# Nanobody variants against a DUF739 family protein

The target is a DUF739 family protein: MGFDYAKLKGRITEIYGSQSEFAKAMELSERSISLKLNGRVPFSQPEISRALALLNLDVTQASDYFFALKVQ

The starting nanobody, numbered sequentially along its chain: QVQLQESGGGLVQAGGSLRLSCAASGYTVSSLAMAWYRQAPGKEREFVAAIFSDGGTYYADSVKGRFTISRDNAKNTVYLQMNSLKPEDTAVYYCAAVIVEGDYQPLYWGQGTQVTVSS

A model of the two together, with the target as the first chain:
Amino acid sequence: MGFDYAKLKGRITEIYGSQSEFAKAMELSERSISLKLNGRVPFSQPEISRALALLNLDVTQASDYFFALKVQ
Amino acid sequence: QVQLQESGGGLVQAGGSLRLSCAASGYTVSSLAMAWYRQAPGKEREFVAAIFSDGGTYYADSVKGRFTISRDNAKNTVYLQMNSLKPEDTAVYYCAAVIVEGDYQPLYWGQGTQVTVSS
């Protein structure tokens, strides 16, 4: 059972149009963003905080975007 | 191998408090992130709280202000202090560890501890 980033990916597309543009805003490589969104590398607390700000989300929404679990 | 063991669950009246513990071995609780999830009968497992290596915390909206996640690095243990408990908090509570780079399934789970809140 791993993290479900479907909602996060949708929000990235809504605000930035692509993961590439989001990676630029995060000051991370496209590879780093891809690894994180595929569940290979976790987001750090500073990265979650920066992402929430860039995506115009409140801290109370972190659970839905970063801590949601995949279901069967 | 990472092992997580939850304890501290039980039966409590509404308005009461419980403190859950999650003792870890094979994993340092301060190195990345630790979390609590819960699963009520017939429902999906849902996020409760997380604590990161820098001490930053996140809470589900339903528990914010009532629950506090903390850790004791000397005991390699993470806690969930649950205050003002409600019947809807009834669930099996699972401790989870977010594992370092290289794993395809980044979450390791404990066995869970039952919390039952009666009205």
């Amino acid at each position: 059972m791993g993290f479900d980033y479907a909602k996060l990916k949708g929000r990235i597309t809504e605000i930035y149009g692509s993961q590439s543009e989001f990676a630029k805003a995060m000051e991370l490589s496209e590879r780093s963003i891809s690894l994180k969104l595929n569940g290979r590398v976790p987001f750090s607390q500073p990265e979650i905080s920066r992402a929430l700000a860039l995506l115009n989300l409140d801290v109370t929404q972190a659970s839905d975007y970063f801590f949601a679990l995949k279901v069967q | 191998q990472v092992q997580l063991q939850e304890s501290g669950g039980g039966l409590v009246q509404a308005g009461g408090s419980l403190r859950l513990s999650c003792a870890a071995s094979g994993y340092t609780v301060s190195s990345l992130a630790m979390a609590w999830y819960r699963q009520a009968p017939g429902k999906e497992r849902e996020f409760v709280a997380a604590i990161f290596s820098d001490g930053g915390t996140y809470y589900a909206d339903s528990v914010k202000g009532r629950f506090t996640i903390s850790r004791d690095n000397a005991k390699n243990t993470v806690y969930l202090q649950m205050n003002s408990l409600k019947p809807e908090d009834t669930a099996v509570y699972y401790c989870a560890a977010v594992i370092v780079e290289g794993d395809y399934q980044p979450l390791y789970w404990g066995q869970g501890t039952q919390v039952t809140v009666s009205s």

All structures and changes in binding described here are computed predictions, not measurements.

## 1. F52H

Weaker or stronger: the binder with F52H? Much weaker, by prediction. In the parent sequence, meaning the best design so far, CDR2 residue Phe52 rests against the target's Ser44, Gln45, Ile48 and Phe67. Histidine yields no reliable pose, perhaps because its smaller, polar ring suits this partly greasy patch poorly.

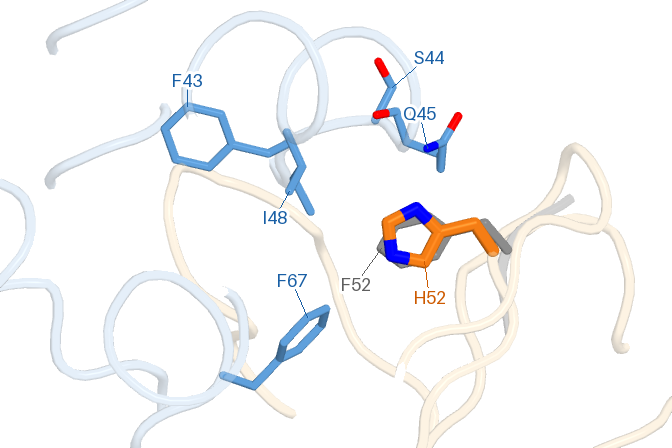
F52H overlaid on the parent's pose, with the old side chain gray, the new one orange, and target residues including Gln45, Ile48 and Phe67 blue. Each close-up shows one of several predicted models, with close polar atoms joined by dashes; some don't hold up in repeat predictions, and the text doesn't count them.

## 2. Y58V

Could you tell me whether Y58V improves affinity? No, predicted affinity drops sharply. Tyr58 in CDR2 hydrogen-bonds to the target's Gln45 and lies against its Ile48, Val59, Ala62 and Phe67. Valine lacks both the reach and the hydroxyl, which may be why this variant cannot be placed with confidence.

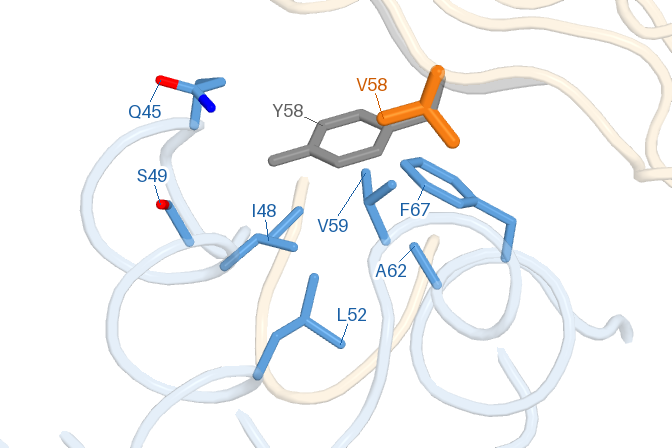
Y58V overlaid on the parent's pose, with target residues including Gln45, Ile48, Val59, Ala62 and Phe67.

## 3. L107P

Would L107P make the binder better? Probably not; it looks worse in the prediction. Leu107 in CDR3 makes a hydrophobic contact with the target's Phe3. With proline the pose is uncertain, possibly because it shortens the side chain and constrains the backbone.

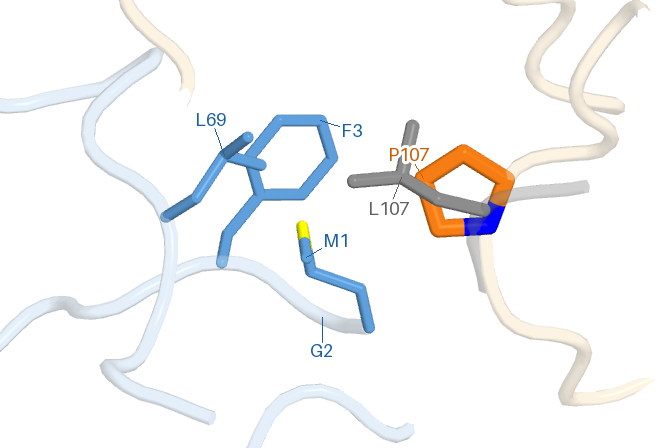
L107P beside the target's Met1, Gly2, Phe3 and Leu69.

## 4. E101F

Is the E101F variant a stronger binder than the parent sequence? No, it is predicted to be far weaker. Glu101 in CDR3 only grazes the target's Arg40, yet phenylalanine leaves no dependable pose. A negative charge near that arginine may help, but the contact alone does not explain so large a loss.

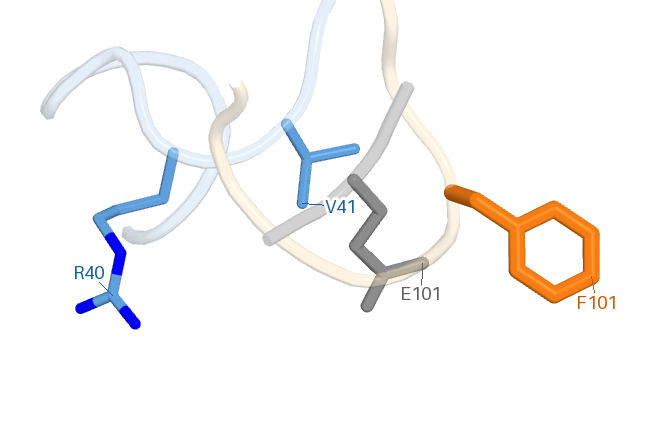
E101F superimposed on the parent's pose, near the target's Arg40 and Val41.

## 5. L107N

Would L107N be a step backward for this binder? Yes, modelled binding worsens greatly. A polar amide replaces the CDR3 leucine that meets the target's Phe3, and the binder's placement becomes unclear. Together with the proline result, this suggests a need for a sizeable hydrophobic side chain.

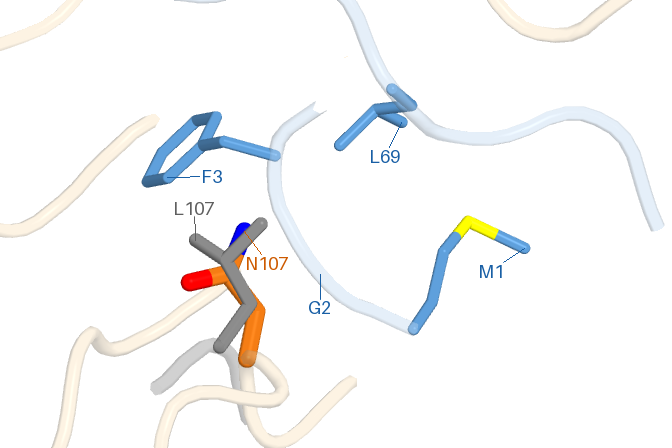
L107N with the target's Met1, Gly2, Phe3 and Leu69.

## 6. F52D

Does F52D leave the binder weaker or stronger? Far weaker, the prediction says, with no trustworthy pose. Aspartate removes the CDR2 ring that covers the target's Ile48 and Phe67, and burying a charge against those nonpolar groups is likely to be costly.

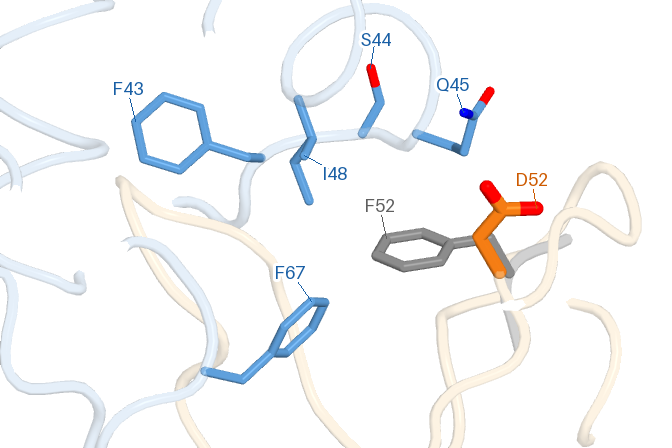
F52D laid over the parent's pose, with target residues including Ser44, Gln45, Ile48 and Phe67.

## 7. G102D

May I ask whether G102D improves affinity? No, computed affinity falls. Gly102 in CDR3 just brushes the target's Arg40. Aspartate could in principle pair with that arginine, but no convincing complex emerges. The loop may need glycine's flexibility, though the contacts do not settle this.

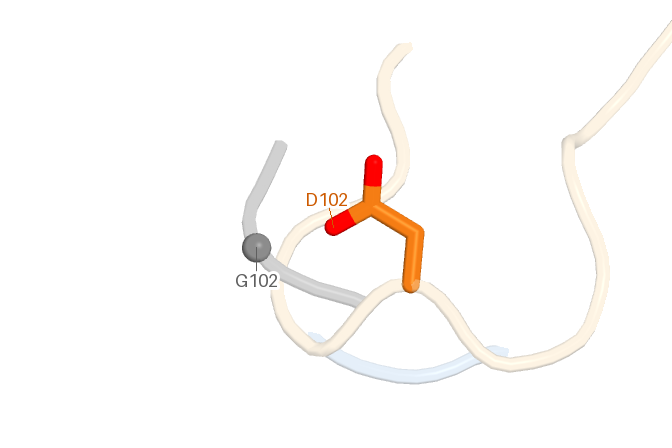
G102D overlaid on the parent's pose, with no target residue close enough to draw.

## 8. E101L

Would E101L make a better binder? Probably not; its predicted binding looks much worse. Leucine replaces the CDR3 glutamate that skims the target's Arg40, and the pose becomes unreliable. Both hydrophobic replacements fare badly, hinting that this position prefers a charged or polar residue.

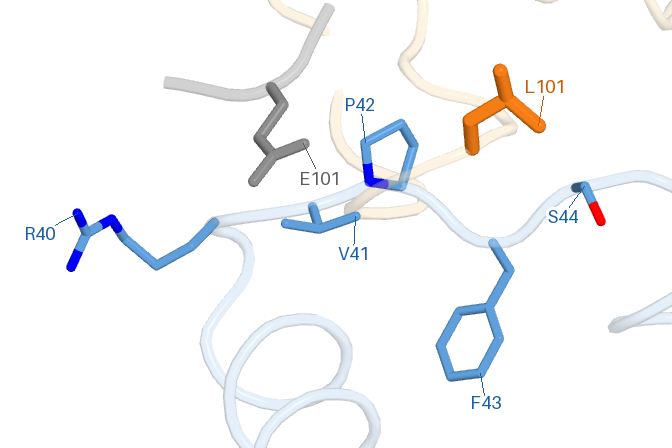
E101L superimposed on the parent's pose, alongside target residues Arg40 through Ser44.

## 9. A50E

Is the A50E variant stronger than the parent sequence? No, it is expected to bind much more weakly. Ala50 in CDR2 sits against the target's Phe67. Glutamate gives no settled pose, plausibly because it pushes a charge against that ring. The starting design remains the parent sequence.

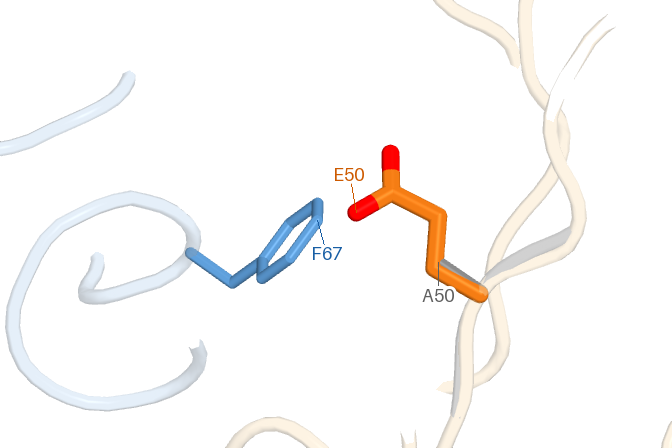
A50E laid over the parent's pose, next to the target's Phe67.

## 10. D54N

Would D54N be a step backward? No, it is a large predicted step forward. Asp54 in CDR2 touches the target's Gln45; asparagine keeps that contact and adds a hydrogen bond to it. The amide is about the same size as the carboxylate but can donate hydrogen bonds as well as accept them, which probably explains the gain. D54N is carried forward.

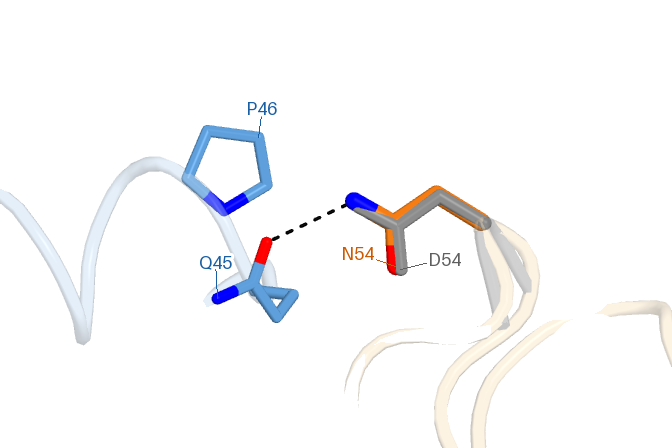
D54N beside the target's Gln45 and Pro46.

## 11. Y59N

Weaker or stronger: the binder with Y59N? Neither; predicted binding is about the same. Tyr59 in CDR2 has only a marginal contact with the target's Thr60, and asparagine makes no lasting contact at all. Elsewhere, the binder's Asp103 gains a salt bridge to the target's Arg40, with no net benefit. The mutation is not kept.

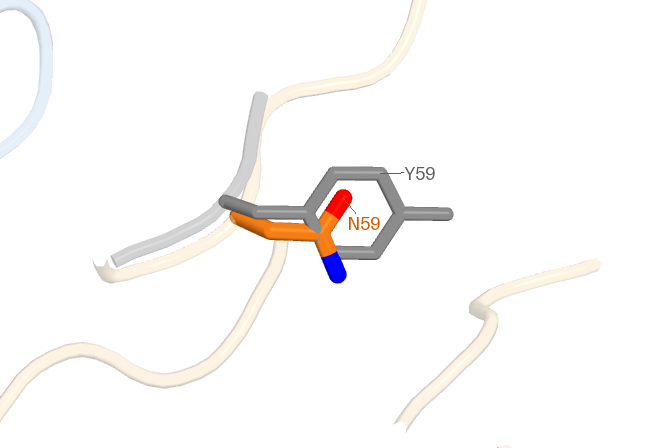
Y59N, with no target residue near enough to show.

## 12. L32I

Could you tell me whether L32I improves affinity for the target? Yes, predicted affinity improves. Leu32 in CDR1 hardly reaches the target's Pro42, whereas isoleucine settles against it. Branching closer to the backbone seems to put nonpolar surface where the proline ring can meet it. L32I joins D54N in the parent sequence.

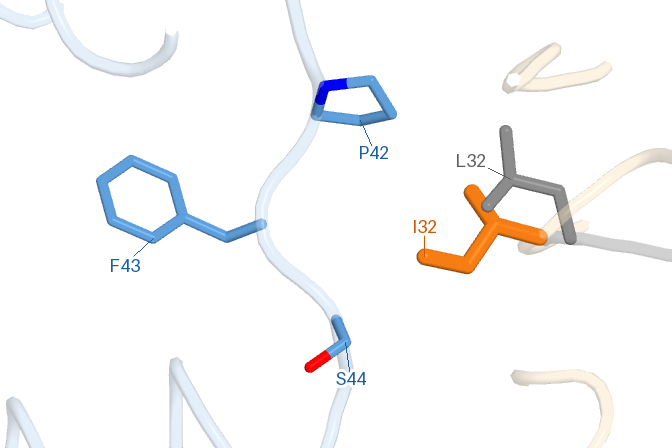
L32I with the target's Pro42, Phe43 and Ser44.

## 13. N54R

Would N54R make the binder better? Probably not; it looks worse as modelled. Arginine gives up this CDR2 position's hydrogen bond to the target's Gln45 and finds no steady partner, perhaps being too long for the site. The binder's Phe52 also loses the target's Ser44, although framework Trp109 gains the target's Met1. Asn54 stays.

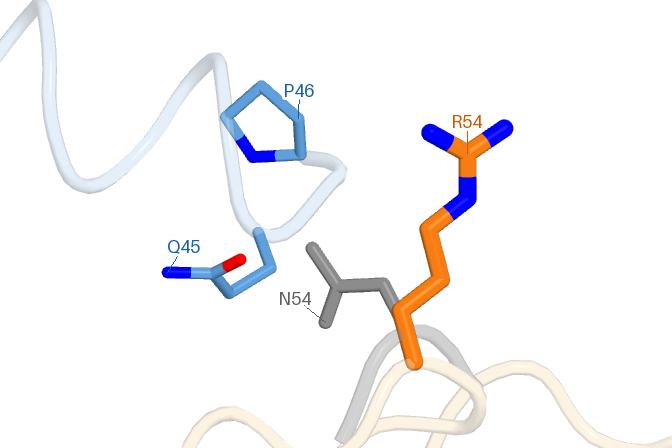
N54R near the target's Gln45 and Pro46.

## 14. A50I

Is the A50I variant a stronger binder than the parent sequence? No, the two are predicted to be roughly equivalent. Isoleucine meets the target's Phe67 as alanine does, so a larger nonpolar group appears tolerated. The binder's Asn54 and Lys64 lose their packing against the target's Gln45 and Thr60, respectively. Alanine is retained.

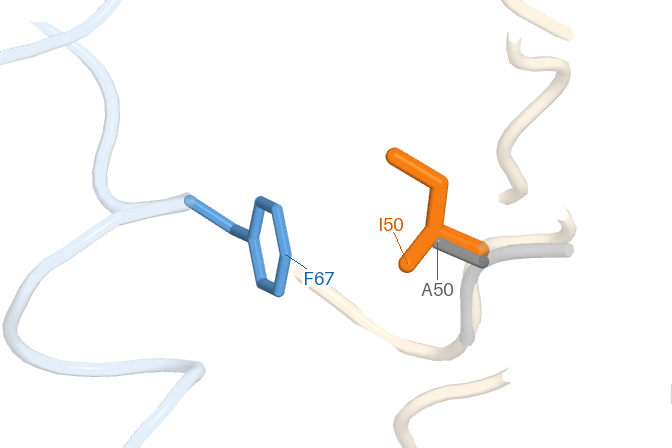
A50I next to the target's Phe67.

## 15. A50N

Would A50N set this binder back? Yes, predicted binding worsens greatly. Asparagine loses alanine's contact with the target's Phe67, and the pose shifts. The binder's Phe52, Lys64 and Tyr104 part from the target's Ser44, Thr60 and Arg40, respectively. Since isoleucine is tolerated and glutamate is not, polarity is a likelier problem than size. Ala50 stays.

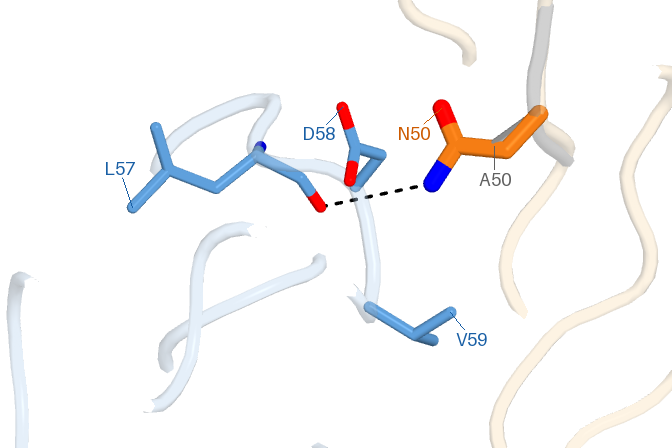
A50N with the parent binder laid onto the new pose, near the target's Leu57, Asp58 and Val59.

## 16. F52M

Weaker or stronger: the binder with F52M? Much weaker, as computed. Methionine still touches the target's Gln45 and Phe67 but loses its Ser44 and Ile48. Hydrophobicity alone seems insufficient at this CDR2 position: all the replacements tried point to a need for a broad, nonpolar ring. Phe52 is retained.

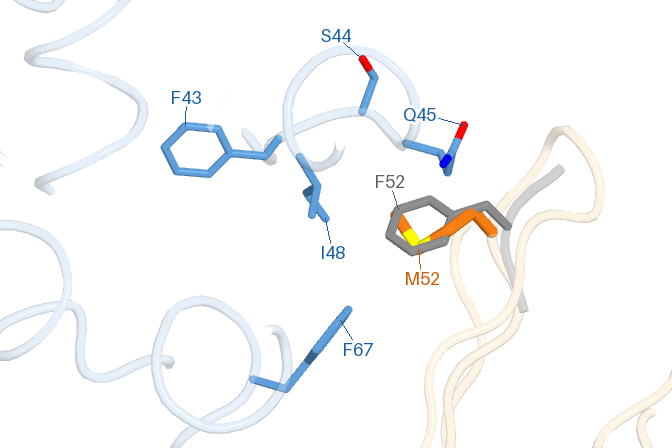
F52M among the target's Phe43, Ser44, Gln45, Ile48 and Phe67.

## 17. P106R

May I ask whether P106R improves affinity? Yes, modelled affinity rises. Neither proline nor arginine at this CDR3 position keeps in contact with the target. However, neighbouring Gln105 gains a hydrogen bond to the backbone of the target's Gly39 and a backbone-to-backbone one with its Arg40, while framework Trp109 reaches the target's Met1. Removing proline may free the loop to fit better, though a role for arginine itself is not excluded. P106R is kept.

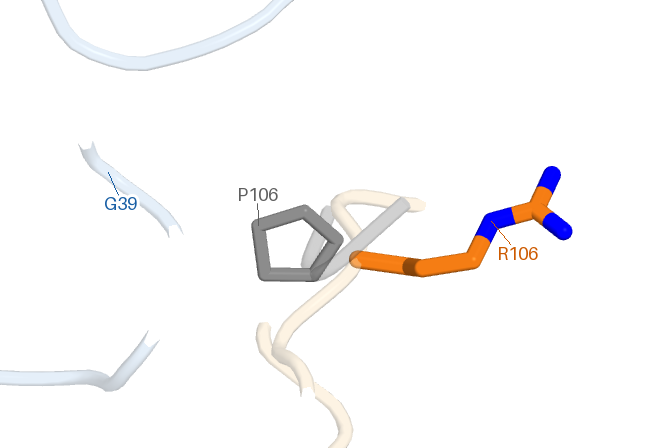
P106R with the target's Gly39.

## What the target wants from a binder

The best design combines L32I, D54N and P106R and is predicted to bind far better than the start: QVQLQESGGGLVQAGGSLRLSCAASGYTVSSIAMAWYRQAPGKEREFVAAIFSNGGTYYADSVKGRFTISRDNAKNTVYLQMNSLKPEDTAVYYCAAVIVEGDYQRLYWGQGTQVTVSS

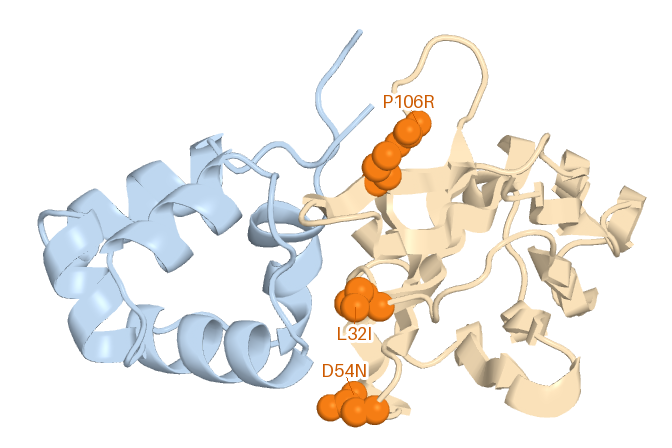
The whole final complex, with the target pale blue, the binder pale orange and the side chains changed by L32I, D54N and P106R as orange spheres.

The predictions favor an aromatic core, with the binder's Phe52 and Tyr58 covering the target's Gln45, Ile48 and Phe67. Beside them, binder position 50 does best with a nonpolar residue, alanine or isoleucine, and position 54 with a short amide that hydrogen-bonds to the target's Gln45. Framework residues Tyr37, Arg45, Phe47 and Trp109 add contacts around the target's Phe67 and Leu69, though no variant tests them.

In the other loops, the predictions favor Ile32 against the target's Pro42, Leu107 against its Phe3, and arginine over proline at binder position 106, next to where Gln105 bonds to the target's backbone. They argue against shrinking the binder's core aromatics, placing polar groups at 50 or 107, putting proline at 107 or arginine at 54, making Glu101 hydrophobic, or exchanging Gly102 for aspartate. Those last two positions show that a residue with little direct contact is not necessarily free to change.